# Side-chain changes in a minibinder against a DOMON domain

The target was the DOMON domain of human putative DBH-like monooxygenase protein 2.

Target sequence: NVIFLRWDFDLEAEIISFELQVRTAGWVGFGVTNRYTNVGSDLVVGGVLPNGNVYFSDQHLVEEDTLKEDGSQDAELLGLTEDAVYTTMHFSRPFRSCDPHDLDITSNTVRVLAAYG

Starting binder sequence: MKKYFVSFDILIELDEKKGKKPPLVKVKPEENSLLVIALYSKGIIIVSADEGFTKEEIEEFIEEFKELIQ

Modelled complex:
Amino acid sequence: NVIFLRWDFDLEAEIISFELQVRTAGWVGFGVTNRYTNVGSDLVVGGVLPNGNVYFSDQHLVEEDTLKEDGSQDAELLGLTEDAVYTTMHFSRPFRSCDPHDLDITSNTVRVLAAYG
Amino acid sequence: MKKYFVSFDILIELDEKKGKKPPLVKVKPEENSLLVIALYSKGIIIVSADEGFTKEEIEEFIEEFKELIQ
């Protein structure tokens, strides 16, 4: 597949944004993960439904291939579109999370997880 | 039905003065071979190596990404 990822930040607001574009007509997902395992990672998942409505939810990865919705809502959707080639999800989150299991964003090398289906 | 998961490393630098565009880099992880075709200070383009894209198609992907960052 083809995956585009870009990010930007606002130091005053302490917010980072991610824009994920995947060459798919399905849903897309994104999260920052532990460098050793993807299981337990929090992801945002979004897509465009057949009726044109969008969905966007926080989920977490159980086992290697199972996503379950959770109640954490730190992320804010900035845009979600689908054209003939790509699904594009643009969202923001704070550098710091209220959930002790979520990773804080700092200046370092981070492992990220992109998902689609 | 099928779900696909791709993990990779990025460098986040919370510094407003950084903006260099690095050269193209090929990366083949041990499994699920991935080809990194462009790496920027705040962005990355990744292609599955087994897709068989031509040089021209890869250049088109890079150009599309440039439009998105403007």
């Amino acid at each position: 597949n083809v995956i585009f990822l870009r990010w930007d930040f606002d130091l005053e607001a302490e917010i980072i944004s991610f824009e994920l574009q995947v060459r798919t007509a399905g849903w897309v997902g994104f999260g920052v993960t532990n460098r050793y395992t993807n299981v337990g990672s929090d992801l945002v998942v979004g897509g465009v439904l057949p009726n044109g409505n969008v969905y966007f939810s926080d989920q977490h990865l159980v086992e290697e291939d199972t996503l379950k919705e959770d109640g954490s809502q730190d992320a804010e959707l900035l845009g979600l579109t689908e054209d003939a080639v790509y699904t594009t999800m643009h969202f923001s989150r704070p550098f710091r999370s209220c959930d002790p299991h979520d990773l804080d964003i700092t200046s370092n090398t981070v492992r990220v997880l992109a998902a689609y289906g | 039905m099928k779900k696909y998961f791709v993990s990779f490393d990025i460098l986040i630098e919370l510094d407003e003065k950084k903006g260099k565009k690095p050269p193209l880099v090929k990366v083949k992880p041990e499994e699920n071979s991935l080809l990194v075709i462009a790496l920027y200070s705040k962005g990355i383009i990744i292609v599955s190596a087994d897709e068989g894209f031509t040089k021209e198609e890869i250049e088109e992907f890079i150009e599309e990404f440039k439009e998105l960052i403007q």

All structures and outcomes described here were predicted by computation, and none was measured.

## Round 1: Ile10Gln and Lys42Tyr

Ile10Gln with Lys42Tyr gave a far worse predicted binder. In the starting design, which served as the template, Ile10 lay against target Leu5, Trp7, Val110 and Val112, while Lys42 made a backbone hydrogen bond with target Trp7 and a salt bridge with Asp8. The variant could not be placed reliably, so its contacts were unknown. A polar amide probably suited that nonpolar patch poorly, although losing the lysine may also have mattered.

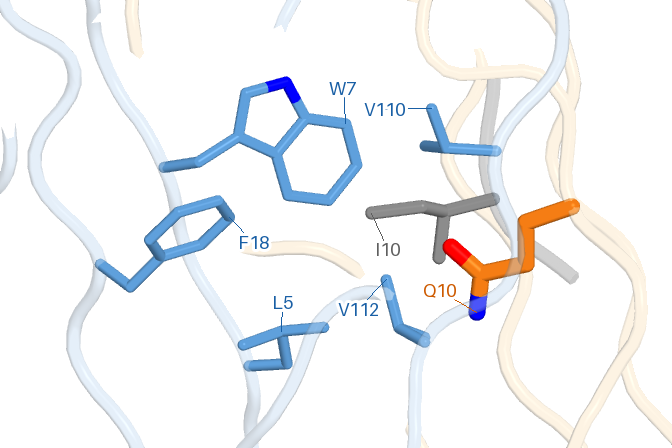
Ile10Gln, with the old side chain gray, the new one orange, and target Leu5, Trp7, Phe18, Val110 and Val112 blue. These views use one predicted model apiece and draw its polar contacts as dashes; some don't hold up in repeat predictions, and the text doesn't count them.

## Round 2: Leu14Pro and Glu16Ala

The Leu14Pro and Glu16Ala changes hurt predicted binding and were discarded. In its binder loop, Pro14 kept the leucine's contacts with target Phe9, Phe95 and Thr106 and added Leu11 and Ile105, but lost a backbone hydrogen bond to Ser107. Ala16 gave up the glutamate's contact with target Leu11. Proline restricts the backbone and lacks an amide hydrogen, which may have outweighed its extra packing.

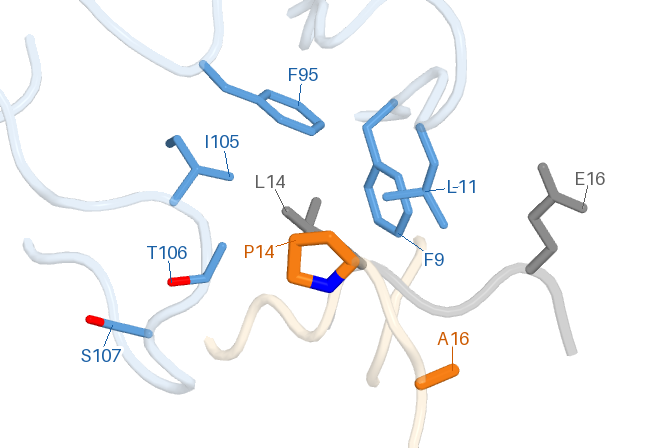
Leu14Pro and Glu16Ala beside target Phe9, Leu11, Phe95, Ile105, Thr106 and Ser107.

## Round 3: Val6Ile and Ile10Ala

For the binder carrying Val6Ile and Ile10Ala, predicted association was on par with the template, which was retained. Both first-strand positions kept their backbone hydrogen bonds, to target Ala114 and Val110 respectively. Ile6 lost the valine's contact with target Ile3, and Ala10 still touched target Trp7 and Val112 but no longer packed against Leu5 or Val110. Position 10 apparently tolerated a smaller nonpolar side chain.

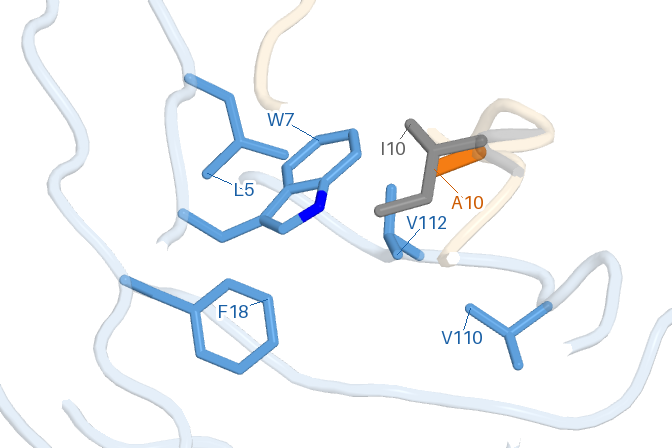
Ile10Ala among target Leu5, Trp7, Phe18, Val110 and Val112.

## Round 4: Phe8Trp and Ser48Leu

Phe8Trp with Ser48Leu weakened modelled binding, and neither was kept. Trp8, in the first strand, preserved the phenylalanine's packing against target Leu5 and Val112 and also reached Ala114. Leu48 touched target Val2 but lost the serine's hydrogen bonds to target Asn1. Either the bulkier ring or the loss of those bonds could have been responsible.

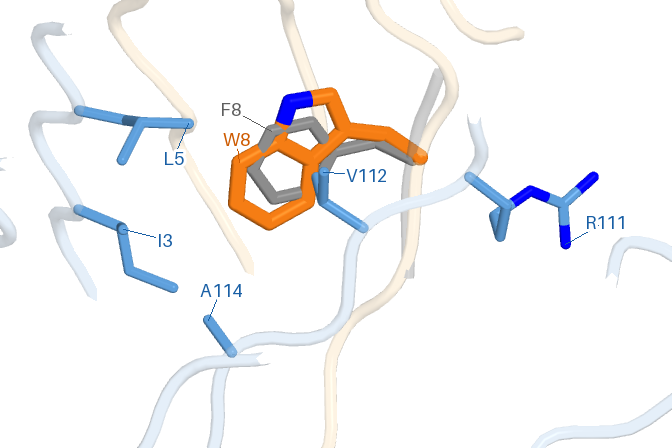
Phe8Trp beside target Ile3, Leu5, Arg111, Val112 and Ala114.

## Round 5: Ser7Asn and Asn32Gly

Ser7Asn with Asn32Gly produced a worse predicted binder, so the template stood. Binder Ser7 had rested against target Arg111, and Asn7 added hydrogen bonds to that arginine, Asn38 and the Val112 backbone. Binder position 32 had no steady contact in either form. Nearby, binder Ile10 lost packing against target Leu5 and Val110, suggesting that the new polar bonds came at some cost to the strand's fit.

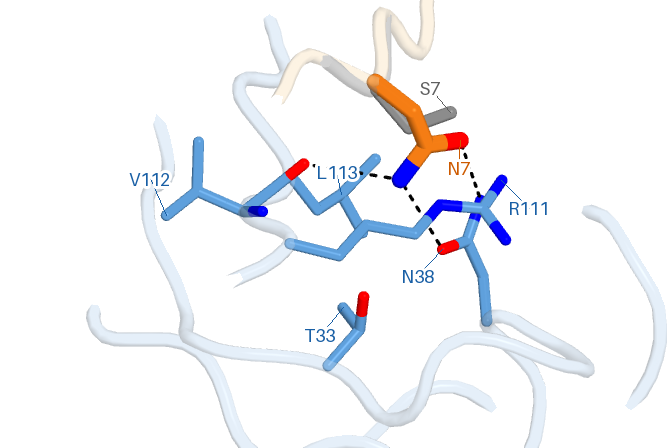
Ser7Asn with target Thr33, Asn38, Arg111, Val112 and Leu113.

## Round 6: Pro22Tyr and Pro23Ala

The Pro22Tyr and Pro23Ala changes helped predicted binding, and the variant became the template. Neither proline, in the binder's second strand, had made lasting contact. Now Tyr22 lay against target Phe4 and Arg6, while Ala23 paired its backbone with target Leu5 and touched Trp7. Binder Lys21 took over the backbone bond to target Trp7 from binder Lys42, which also lost its salt bridge.

Proline cannot donate a backbone hydrogen bond, so removing both plausibly freed this strand to pair with the target. Their separate contributions remained unknown.

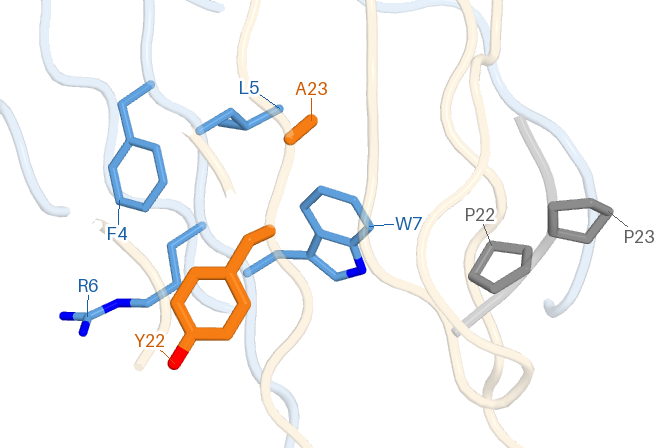
Pro22Tyr and Pro23Ala beside target Phe4, Leu5, Arg6 and Trp7, with the old binder laid onto the new pose.

## Round 7: Lys3Arg, Val6Asp and Lys21Gln

With Lys3Arg, Val6Asp and Lys21Gln, computed association was disfavored relative to the template, and the set was dropped. Arg3 reproduced the lysine's contacts with target Trp27 and Asp65, and Gln21 kept its contacts with target Trp7 while adding a hydrogen bond. Asp6 held the backbone bond to target Ala114 but lost Ile3. A charge beside that nonpolar residue was a plausible cause, though it was not tested alone.

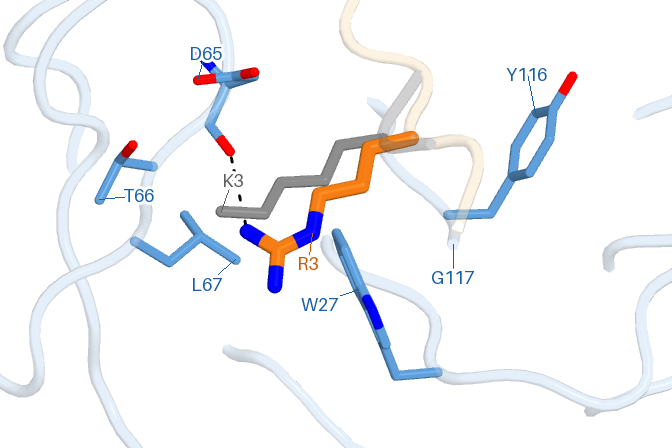
Lys3Arg near target Trp27, Asp65, Thr66, Leu67 and Tyr116.

## Round 8: Ile10Asn and Glu16Val

Ile10Asn with Glu16Val greatly weakened predicted binding and was rejected. Asn10 lost the isoleucine's nonpolar contacts and its backbone bond to target Val110, and merely grazed Arg111. Val16 packed against target Phe9, Leu11 and Phe95, where the glutamate had made little contact, but this did not compensate. As in round 1, an amide at binder position 10 seemed badly matched to its hydrophobic surroundings.

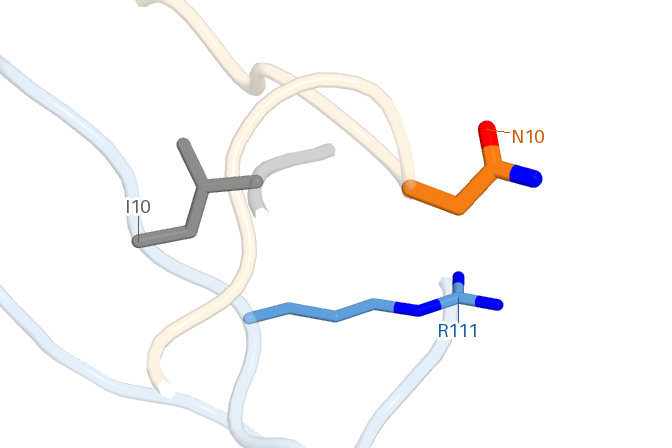
Ile10Asn and target Arg111, with the old binder laid onto the new pose.

## Round 9: Lys21Gly and Val27Ile

Lys21Gly with Val27Ile gave a better predicted binder, which became the template. Gly21 gave up packing against target Trp7 but kept the backbone bond, and binder Gly19 gained a backbone bond with target Phe9. At the strand's other end, Ile27 retained the valine's contacts with target Asn1 and also reached Ile3. Longer strand pairing and added nonpolar contact could each have contributed.

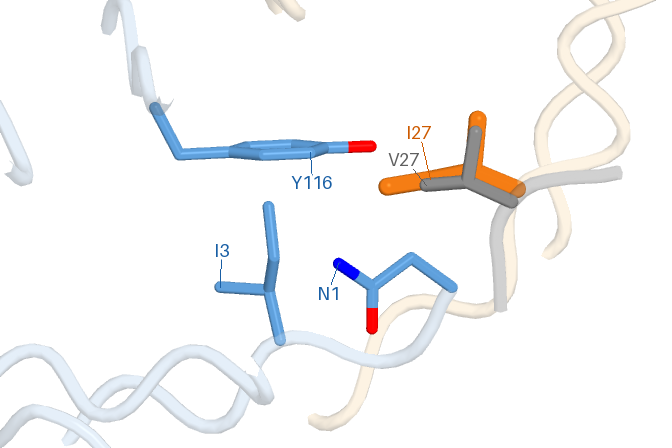
Val27Ile beside target Asn1, Ile3 and Tyr116.

## Round 10: Glu13Asn and Val25Leu

The Glu13Asn and Val25Leu changes were neutral for predicted binding and were not adopted. Binder loop residue 13 only brushed target Phe9, and as asparagine also Asn108. Leu25 made the same backbone bond to target Ile3 as the valine. Neither side chain appeared to contribute much in this template.

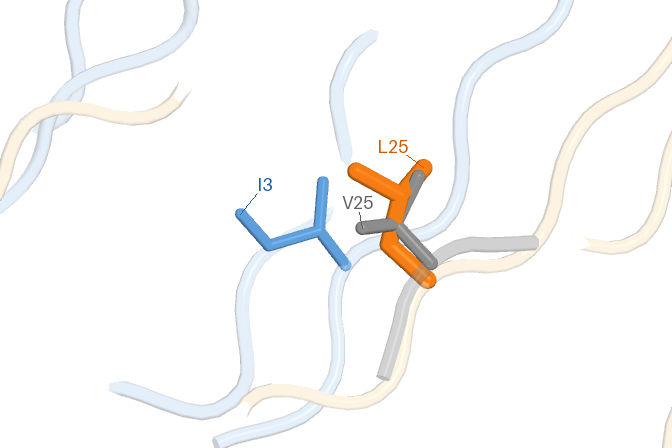
Val25Leu next to target Ile3.

## Round 11: Val6Tyr and Ile12Val

For the binder carrying Val6Tyr and Ile12Val, modelled association matched that of the template, which stayed in place. Tyr6 kept the backbone bond to target Ala114 and added packing against Tyr116. The shorter Val12 lost target Trp7 but still met Phe9 and Val110 and paired with the Asn108 backbone. A small gain and a small loss may have cancelled.

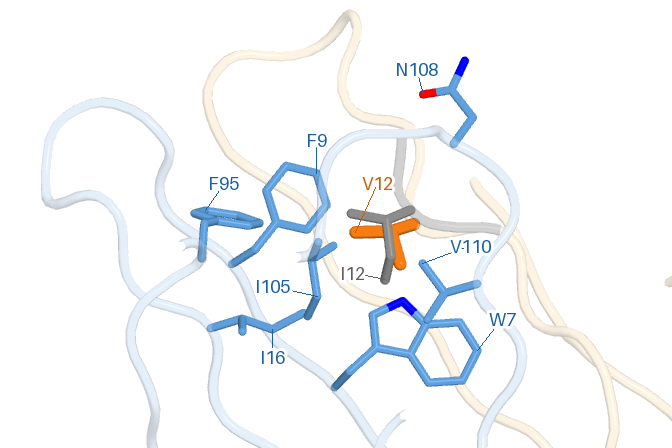
Ile12Val among target Trp7, Phe9, Ile16, Asn108 and Val110.

## Round 12: Tyr4Leu and Ile27Gln

Tyr4Leu with Ile27Gln left predicted binding essentially unchanged, and neither was carried forward. Like the tyrosine, Leu4 packed against target Tyr116 and paired with its backbone. Gln27 stayed paired with target Asn1 but exchanged contact with Ile3 for a hydrogen bond to Tyr116. Both sites seemed tolerant while their backbone bonds survived.

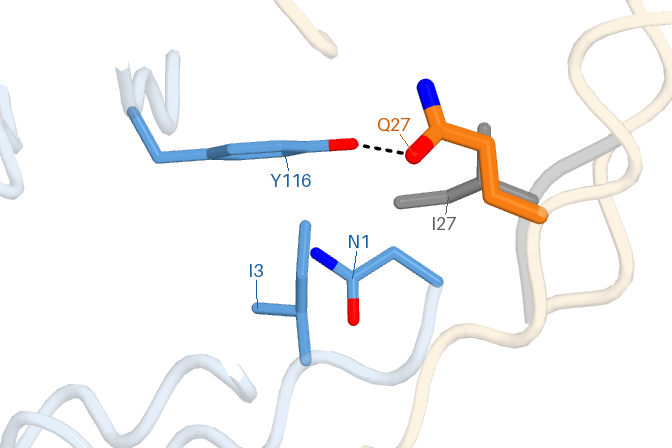
Ile27Gln beside target Asn1, Ile3 and Tyr116.

## Round 13: Asn32Gly, Ile37Leu and Leu39Glu

Asn32Gly, Ile37Leu and Leu39Glu together gave a slightly better predicted binder, which became the template. All lay in the binder's third strand, without steady target contact before or after. Elsewhere, binder Leu14 gained a backbone hydrogen bond to target Asn108, while Ser7 lost a hydrogen bond to target Arg111 and Ile12 lost contact with target Trp7. The contacts did not explain the small gain.

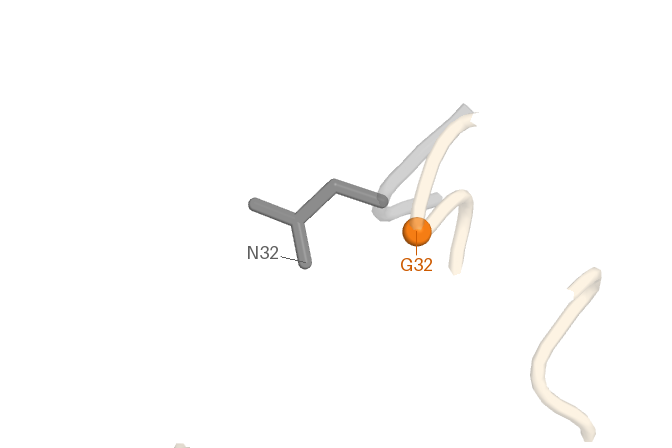
Asn32Gly, with no target residue close enough to be drawn.

## Round 14: Glu13Asn and Val25Leu

On this template, the Glu13Asn and Val25Leu changes hurt predicted binding and were set aside. Binder residue 13 again hardly touched the target. Leu25 kept its backbone bond and now also packed against target Ile3, while binder Ile27 lost its packing against target Asn1 and Ile3. The leucine may have displaced its neighbor, although the same pair had been neutral in round 10, so any penalty depended on context.

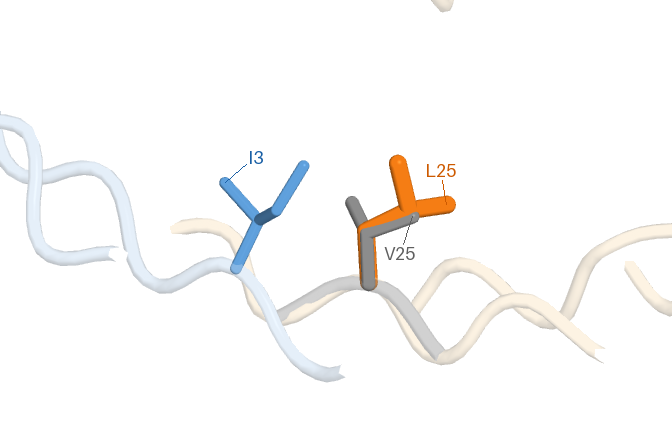
Val25Leu alongside target Ile3.

## Round 15: Val6Tyr and Gly19Phe

With Val6Tyr and Gly19Phe, predicted association was on par with the template, which was kept. Tyr6 traded the valine's contact with target Ile3 for one with Tyr116. Phe19 lost the glycine's backbone bond to target Phe9 and only skimmed that strand, and binder Lys17 lost its pairing with target Leu11. Gains along the first strand, including binder Phe5 against target Trp27, may have offset this fraying.

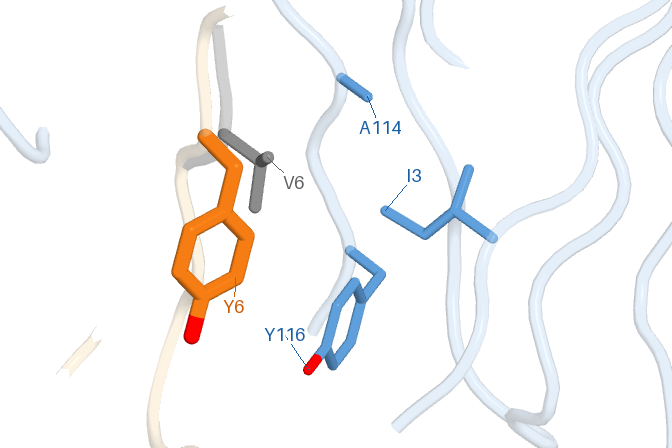
Val6Tyr with target Ile3, Ala114 and Tyr116.

## Round 16: Ser7Asn and Ser41Pro

Ser7Asn with Ser41Pro weakened computed binding and was discarded. Asn7 exchanged the serine's packing against target Leu113 for hydrogen bonds to Asn38 and the Val112 backbone, and binder Asp9 lost its salt bridge to target Arg111. Binder loop position 41 made no steady contact either way. The echo of round 5 suggested that asparagine disturbed the first strand, although it had a companion change each time.

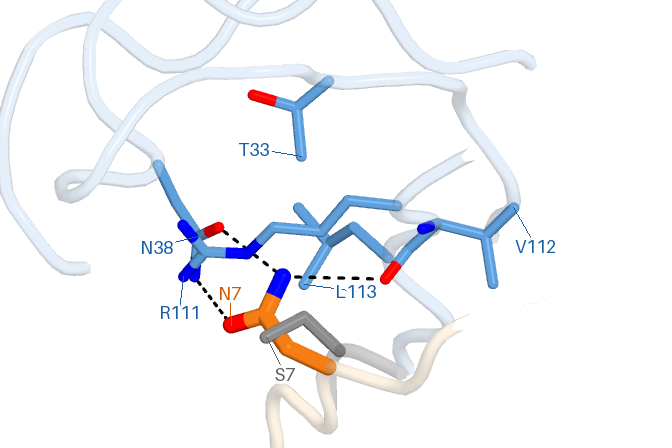
Ser7Asn near target Thr33, Asn38, Arg111, Val112 and Leu113.

## Round 17: Lys2Tyr, Ser7Thr and Phe8Tyr

Lys2Tyr, Ser7Thr and Phe8Tyr brought no appreciable change in predicted binding and were not kept. Binder residue 2 still only grazed target Tyr116 and Gly117. Thr7 preserved the contact with target Leu113, and Tyr8 those with target Leu5 and Val112. These conservative replacements apparently fitted much as the originals had.

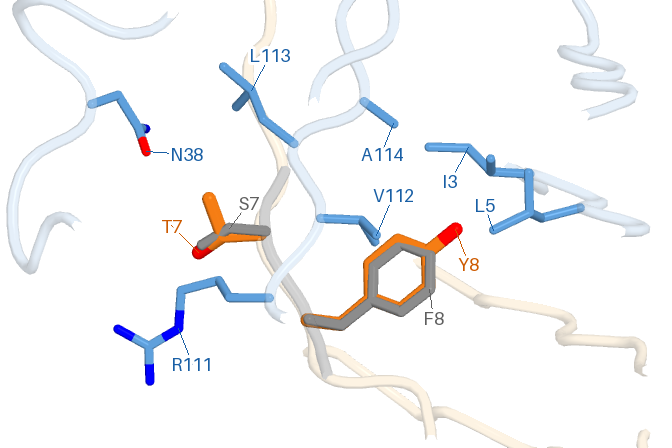
Phe8Tyr and Ser7Thr beside target Leu5, Asn38, Arg111, Val112 and Leu113.

## The resulting design and what the target favored

The best design was the template from round 13, carrying Lys21Gly, Pro22Tyr, Pro23Ala, Val27Ile, Asn32Gly, Ile37Leu and Leu39Glu. It was predicted to bind far better than the starting design, with a confidently modelled interface.

Final binder sequence: MKKYFVSFDILIELDEKKGKGYALVKIKPEEGSLLVLAEYSKGIIIVSADEGFTKEEIEEFIEEFKELIQ

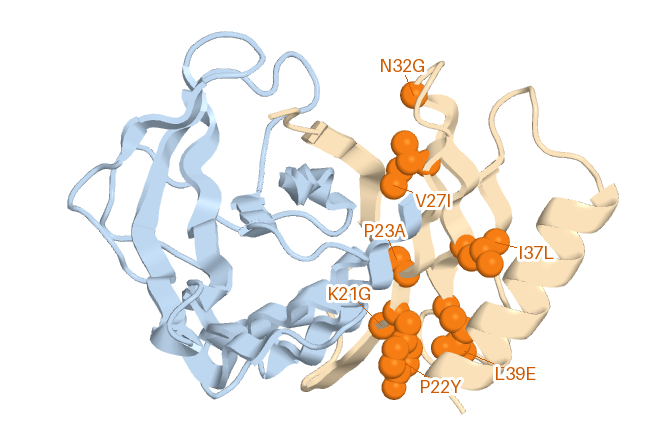
The final complex, with the target pale blue, the binder pale orange and side chains that differ from the start as orange spheres.

The predictions favored a binder that paired its backbone with two target strands. Binder residues 4 to 12 ran along the target from Tyr116 to Asn108, and binder residues 17 to 27 ran from target Leu11 to Asn1.

Along the first stretch, the favored side chains were largely nonpolar. Binder Phe5 met target Leu61, Leu67, Leu113 and Ala115, phenylalanine or tyrosine at position 8 covered target Leu5 and Val112, and aliphatic residues at 10 and 12 faced the patch around target Trp7 and Phe9. Binder Asp9 supplied a negative charge for target Arg35 and Arg111, while serine or threonine suited position 7. Along the second stretch, the predictions favored a proline-free strand with small residues at 21 and 23, tyrosine at 22 against target Phe4 and Arg6, and isoleucine or glutamine at 27.

The predictions argued most strongly against a polar amide at binder position 10, and also against keeping the prolines at 22 and 23. Binder Asp6, Asn7, Trp8 and Pro14 appeared only in poorer variants, though always alongside other changes. Added side-chain hydrogen bonds did not reliably improve predicted binding, whereas the clearest gains accompanied new backbone pairing with nonpolar packing beside it.